# Reading a nanobody interface on a VapC45 PIN-like domain

Our starting design was a nanobody set against a mostly helical surface of a VapC45 PIN-like domain-containing protein from Pseudomonadota. Every structure and outcome here was predicted by computation, and none was measured in an experiment.

The target sequence: MKVFFDNCTSPVLASTLNGYLCHYDHEALHIKDVQGLPAGRHSTDEDWIKFLSASPEAWIFISADRRILKNRGERAALRSAGLHGFILAKGFQKQTSAKNAGSLVQRWPDIENLVSLMSPPVIFEIPVSGKIKSLPF

The starting nanobody: EVQLVESGGGLVQPGGSLTLSCAASGFTPSVYAMAWYRQAPGKKRELVAYILTDGSTDYMKSVKGRFTISRDNAKNSVYLQMNSLRAEDTAVYYCAAHNLFEGKVYWGQGTLVTVSS

Predicted starting complex, target first:
């Protein structure tokens, strides 16, 4: 499994999670490090969503930008892409990078369990504290 | 060895209630995501409810508000409280444990729930 972090997330989150995941045949990549994107880290949301969907590899995504659920074009792309996605709640903007990275590593077992339990397309919100919940889109 | 044993199934009238139990051995249930699945005759097995390691729960749409999943770590057990039962809830119910490290699902043998007049 590969984990995609969009440009609205810190590369620190991807690097930290990858340090944990690489021992379990998984990896995490920030958009700046993903090869083959049309505009690299500046690719539009529709472009990286389509890229992940077309990949032969099993991708999930983590984003800090809830607007991908609000804009009709991006919502349509998500519905056709067949992806598991996770949106970091606003509280992550009020914490240090160290705390955010620690929270993701600690929650990773349940993120992986949700990928196993729930058929795509499906989007969840990860709060700083409290329950991970699905989001309508 | 990982073992899951379901109990509490039976015959119940529409509108009735049942509590299913899943006794776990060979692992600590609180470190796994635990789930209940069901399979009606001639249908695919479907996810009914889950409880994550952080205690987060969710339910399939048709059982939301009627069913409650819970975990008792002292008893190494997972429960499904089923209220306001309907004929369409008739199925074999399976407890499952999702293994984080191996990407494997461990299954119980199942317990039959029949909702009939």

Numbering runs sequentially along each chain, without an antibody scheme. In CDR2, binder Tyr50 and Leu52 covered a patch made of target Asp110, Leu114, Leu117 and Met118, while binder Thr53 and Asp54 hydrogen-bonded to that aspartate. Binder Ala33 in CDR1 met target Asn113, and framework Leu47 met target Leu117. From CDR3, His98, Leu100 and Phe101 reached target Ser116, Pro109 and Tyr24, respectively.

Each trial was made from, and compared with, the best design up to that point, which I'll call the working design.

## CDR3 beside target Tyr24 and Ser116

The first trial was F101R, and computed binding went up sharply. The binder's phenylalanine had rested against target Tyr24, whereas the arginine found no lasting partner, so the contacts did not explain the gain. Arg101 entered the working design.

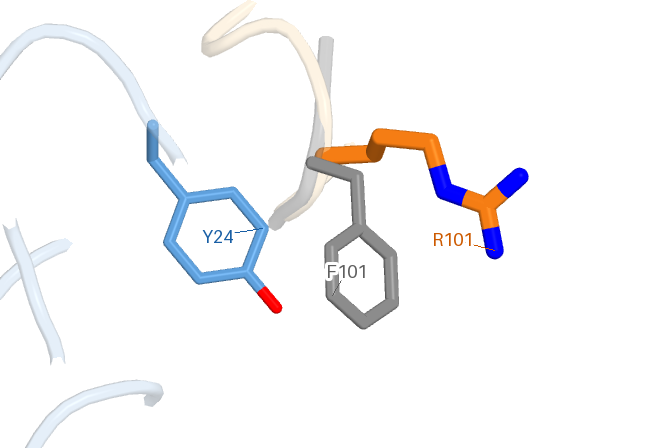
F101R near target Tyr24, with the old side chain in gray, the new one in orange and the target in blue. Only one of the repeated predictions is pictured each time, with dashes for its possible hydrogen bonds; a bond that most other predictions lack is treated as absent in the text.

With H98A, computed binding went down. Binder His98 had touched target Ser116 and hydrogen-bonded to it. The alanine lay against target Leu117 instead, as did binder Ala35. In this setting, those small nonpolar contacts apparently did not repay the lost hydrogen bond, and His98 stayed.

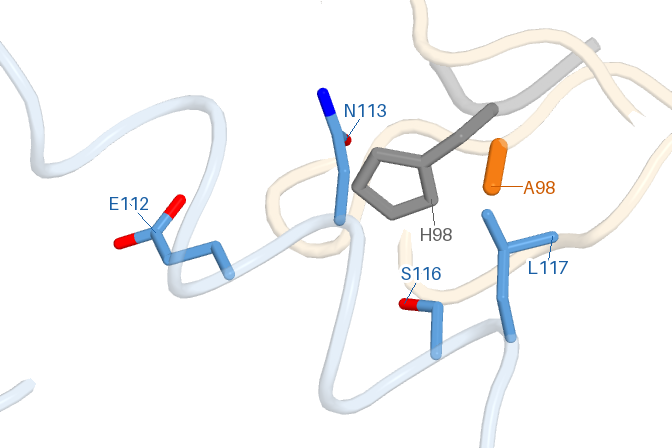
H98A with target Glu112, Asn113, Ser116 and Leu117.

## CDR2 opposite target Asp110

Next came D54S, which raised computed binding. Binder Asp54 had formed a salt bridge with target Arg107 and a backbone hydrogen bond with target Asp110, but it also put two negative charges close together. Serine gave up the salt bridge and offered Asp110 a neutral hydrogen-bonding partner, which plausibly relieved the repulsion. Notice that its neighbour responded too: binder Thr53 moved its hydrogen bonds from target Asp110 to Asn113. Ser54 was carried forward.

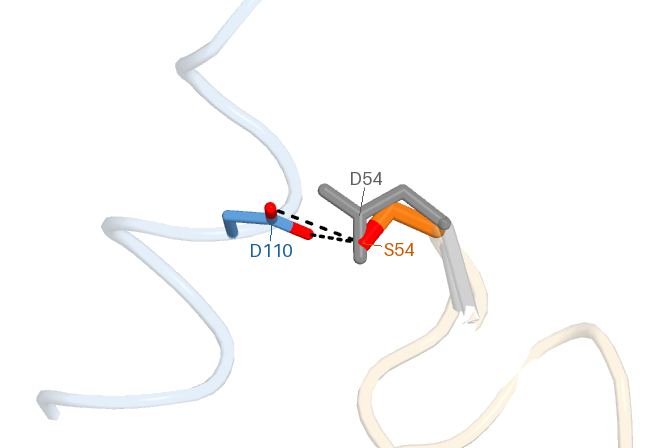
D54S beside target Asp110, with the old binder laid onto the new pose.

## CDR3 positions 100 and 101

R101Y lowered computed binding. Neither the arginine nor the tyrosine held a steady contact with the target, so we cannot trace this result to a particular interaction. The working design kept its arginine.

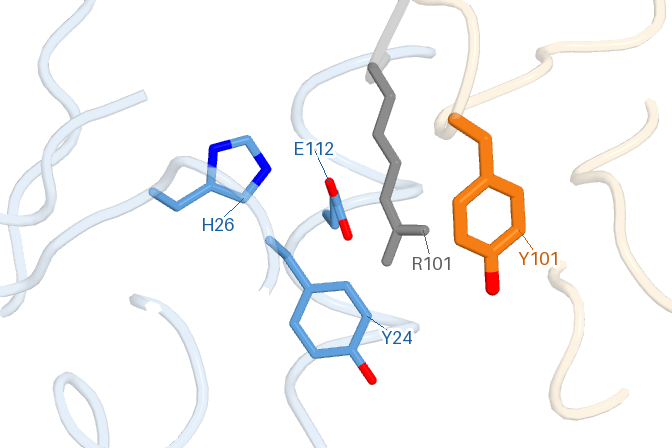
R101Y with target Tyr24, His26 and Glu112.

The following trial paired L100H with R101F, and computed binding fell. In the working design, Leu100 lay among target Met1, Glu112, Val115 and Ser116. The more polar histidine touched only target Pro109 and Glu112, while binder Phe101 leaned on target Tyr24. Losing the leucine's hydrophobic contacts may have mattered, but this trial could not separate the two substitutions. Neither was kept.

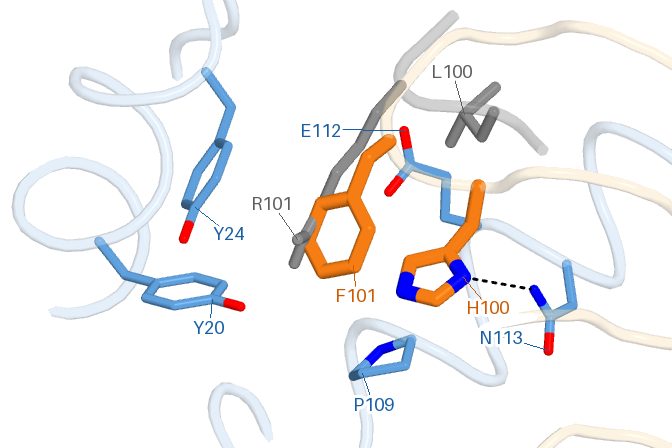
L100H and R101F near target Tyr24, Pro109 and Glu112, with the old binder laid onto the new pose.

R101F alone also took computed binding down, so the phenylalanine was enough to cause a loss. Yet its ring touched target Tyr24, His26 and Glu112, with a backbone hydrogen bond to Glu112, where the arginine had no persistent contact. A busier interface did not make a better design, and Arg101 remained.

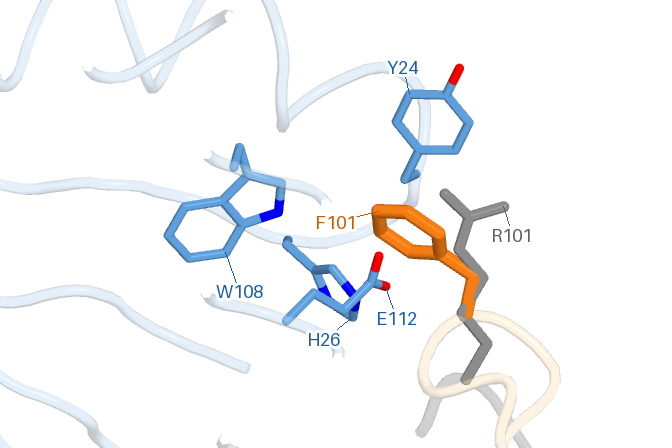
R101F with target Tyr24, His26, Trp108 and Glu112.

When L100F and R101Y came together, computed binding was essentially unchanged. Binder Phe100 preserved the leucine's contacts with target Met1, Glu112 and Val115, trading Ser116 for His26. Binder Tyr101 lay against target Tyr24 and Glu112 and hydrogen-bonded to the latter. Since R101Y alone had been a loss, the phenylalanine seemed to compensate, perhaps by helping to seat the tyrosine. The pair was not adopted.

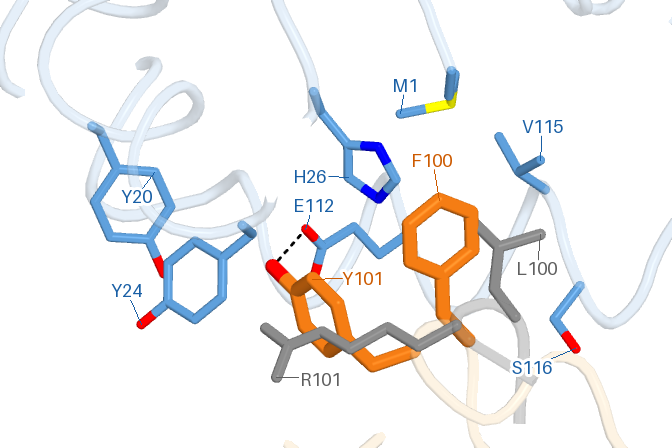
L100F and R101Y among target residues including Met1, Tyr24, His26, Glu112 and Val115.

## The leucines of CDR2 and CDR3

Combining L52R with R101V sent computed binding far down. Binder Leu52 had fitted against target Asp110, Asn113 and Leu114, and the variant could not be placed reliably on the target at all. A long, charged side chain may have suited that partly nonpolar spot poorly, although Arg101 was removed at the same time and could share the blame. Both substitutions were dropped.

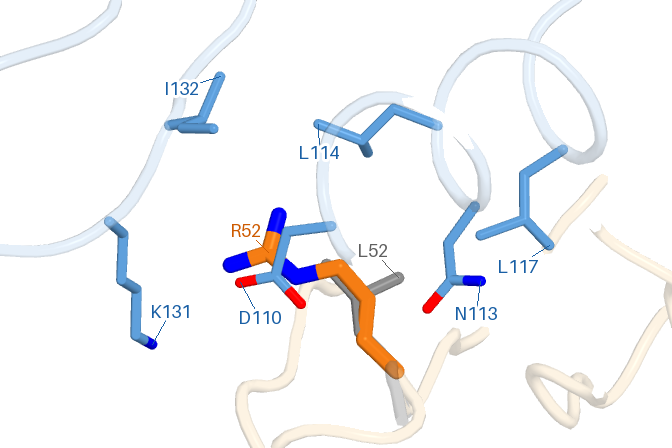
L52R near target Asp110, Asn113 and Leu114, with the variant laid onto the earlier design's pose.

L100D caused a steep fall in computed binding as well. The aspartate lost the leucine's contacts with target Met1, Val115 and Serine's hydroxyl-bearing residue at 116, and sat by target Pro109 and Glu112. It thus exchanged hydrophobic packing for a carboxylate next to another carboxylate, a likely reason for the loss. CDR2 also gave up some contacts with target Asn113. Leu100 stayed.

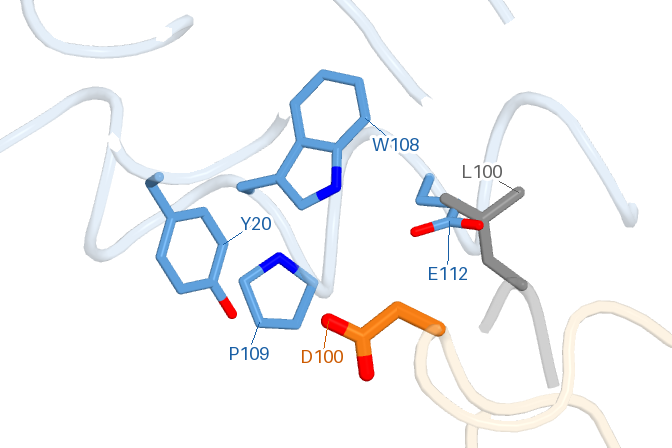
L100D with target Tyr20, Trp108, Pro109 and Glu112, the old binder laid onto the new pose.

## Along the target helix, from Asp110 to Leu117

H98A was then tried on the current working design, and computed binding went up. The histidine's hydrogen bonds to target Ser116 disappeared, but the alanine still touched both Ser116 and Leu117, and binder Ala35 gained a contact with target Leu117. The gain came even though binder Lys64 now approached the like-charged target Lys133.

Remember that this same substitution had lowered computed binding earlier. The only sequence difference between the two backgrounds was D54S, so the rearranged CDR2 contacts may have changed what fitted at position 98. Ala98 joined the working design.

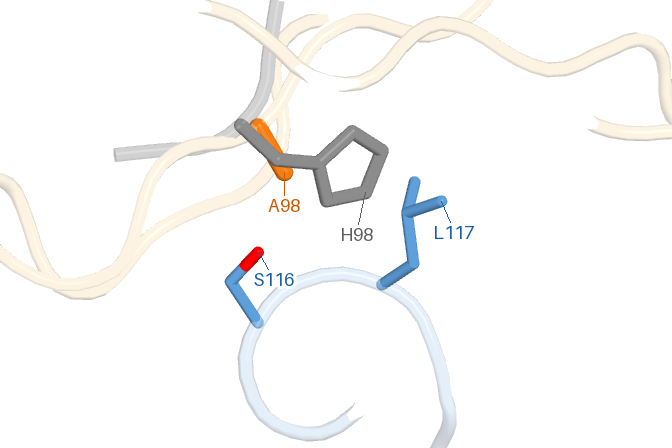
H98A beside target Ser116 and Leu117.

With L52W, computed binding dropped a long way. The binder's leucine had nestled against target Asp110, Asn113 and Leu114, whereas the tryptophan variant had no trustworthy placement. Tryptophan is hydrophobic too, so its bulk and shape were the likelier problem. Leu52 was retained.

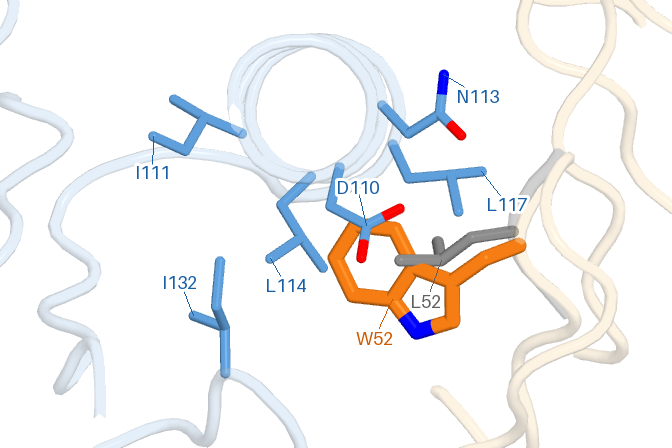
L52W near target Asp110, Asn113, Leu114 and Leu117, with the variant laid onto the earlier design's pose.

V31S in CDR1 and V105F in CDR3 together lifted computed binding. Binder position 31 had no stable target contact before or after. At position 105, valine had grazed target Ser116, and phenylalanine only brushed Ser116 and Leu117. The clearer changes lay elsewhere: binder Arg101 now rested on target Tyr20 and hydrogen-bonded to it, while binder Ala98 eased away from the helix. The benefit may have come through a shift of CDR3, but we cannot assign it to either substitution. Both were carried forward.

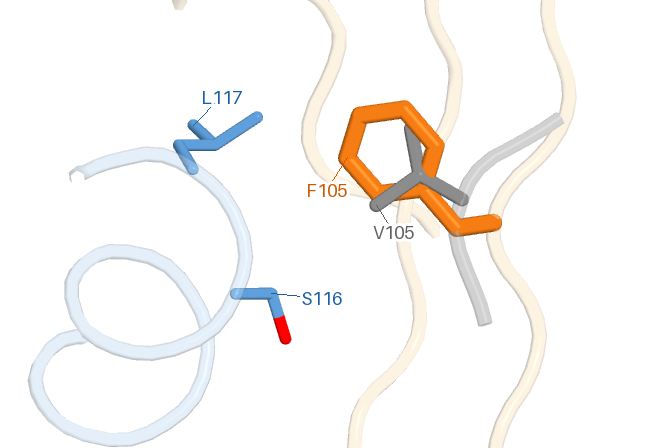
V105F near target Ser116 and Leu117, with the old binder laid onto the new pose.

## CDR2 facing target Asp110 and Asn113

Computed binding went down heavily with L52Y. In place of the leucine's fit against target Asp110, Asn113 and Leu114, there was no dependable model of the complex to inspect. Every larger residue tried at binder position 52 had ended this way, which suggested a tight space. The leucine remained.

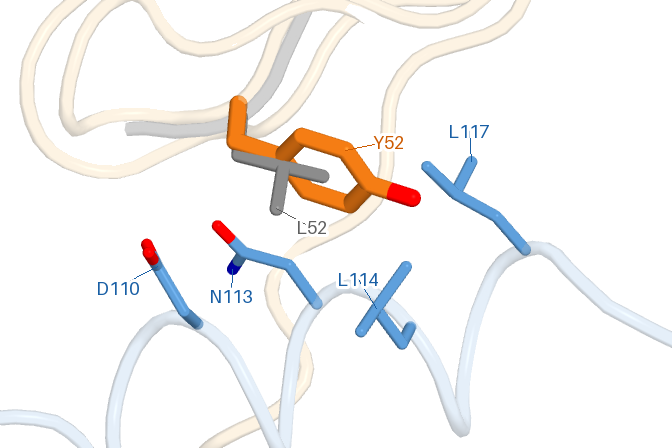
L52Y with target Asp110, Asn113, Leu114 and Leu117, the variant laid onto the earlier design's pose.

T53D with A98L produced a large drop in computed binding. Binder Asp53 kept a hydrogen bond to target Asn113 but lost the threonine's backbone bond to it, and brought a negative charge near target Asp110. Binder Leu98 pressed on target Ser116, which the alanine had only skimmed, while binder Ala33 and Ala35 lost touch with target Leu117. Repulsion, added bulk or both could have been responsible, and neither substitution was kept.

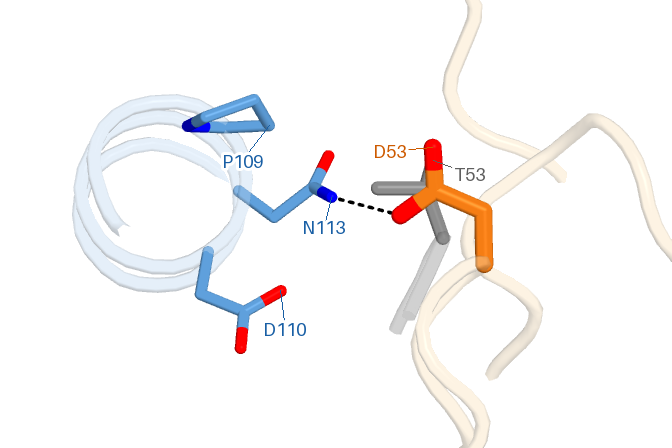
T53D with target Pro109, Asp110 and Asn113.

S54H moved computed binding down. The histidine lay against target Pro109 and Asp110 but lacked the serine's hydrogen bond to Asp110. A small hydroxyl group seemed to serve that carboxylate better than a ring did, so Ser54 stayed.

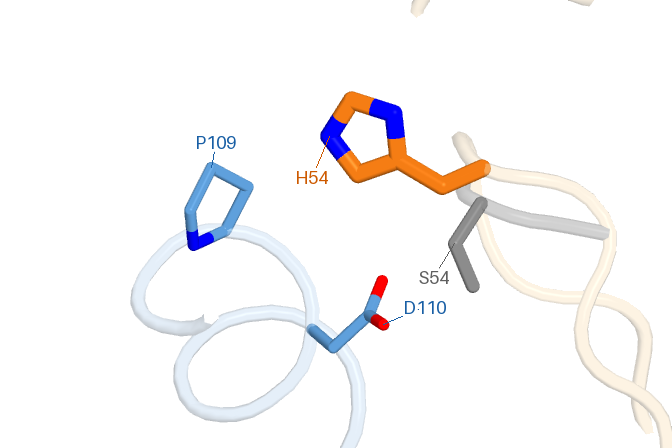
S54H beside target Pro109 and Asp110.

## The whole interface

The best design of the series carried V31S, D54S, H98A, F101R and V105F. Its computed binding stood far above that of the start, and its interface was predicted with confidence.

Its sequence: EVQLVESGGGLVQPGGSLTLSCAASGFTPSSYAMAWYRQAPGKKRELVAYILTSGSTDYMKSVKGRFTISRDNAKNSVYLQMNSLRAEDTAVYYCAAANLREGKFYWGQGTLVTVSS

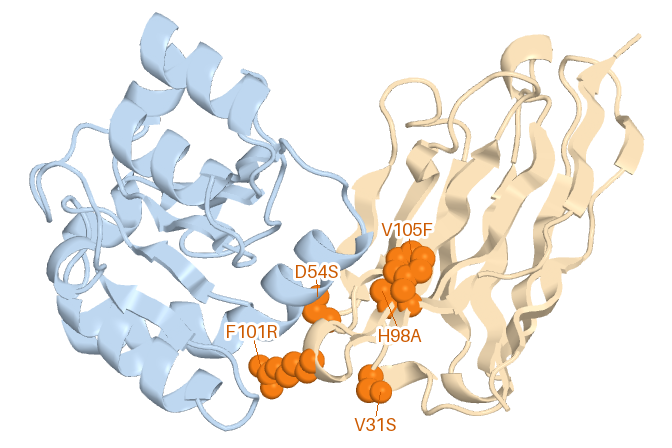
The final complex, with the target in pale blue, the binder in pale orange and the side chains that differ from the start as orange spheres.

So what did this target want from a binder? The predictions favored nonpolar cover over target Leu114, Leu117 and Met118, supplied by binder Ala33, Ala35, Leu47, Tyr50 and Leu52. Beside that patch, they favored small, neutral hydrogen-bonding residues, with binder Thr53 facing target Asn113 and binder Ser54 facing target Asp110. Binder Tyr37 and Thr57 added hydrogen bonds to target Leu117 and Lys131, respectively.

In CDR3, they favored a hydrophobic residue at position 100, against target Met1 and Val115, and arginine at position 101. In the final model, that arginine lay against target Tyr20 and Tyr24 and formed a salt bridge with target Glu112. Alanine was preferred to histidine at binder position 98 only once Ser54 was present, and Ser31 and Phe105 were supported only as a pair.

The predictions argued against side chains larger than leucine at binder position 52, against swapping Arg101 alone for an aromatic residue, and against acidic residues facing target Asp110 or Glu112.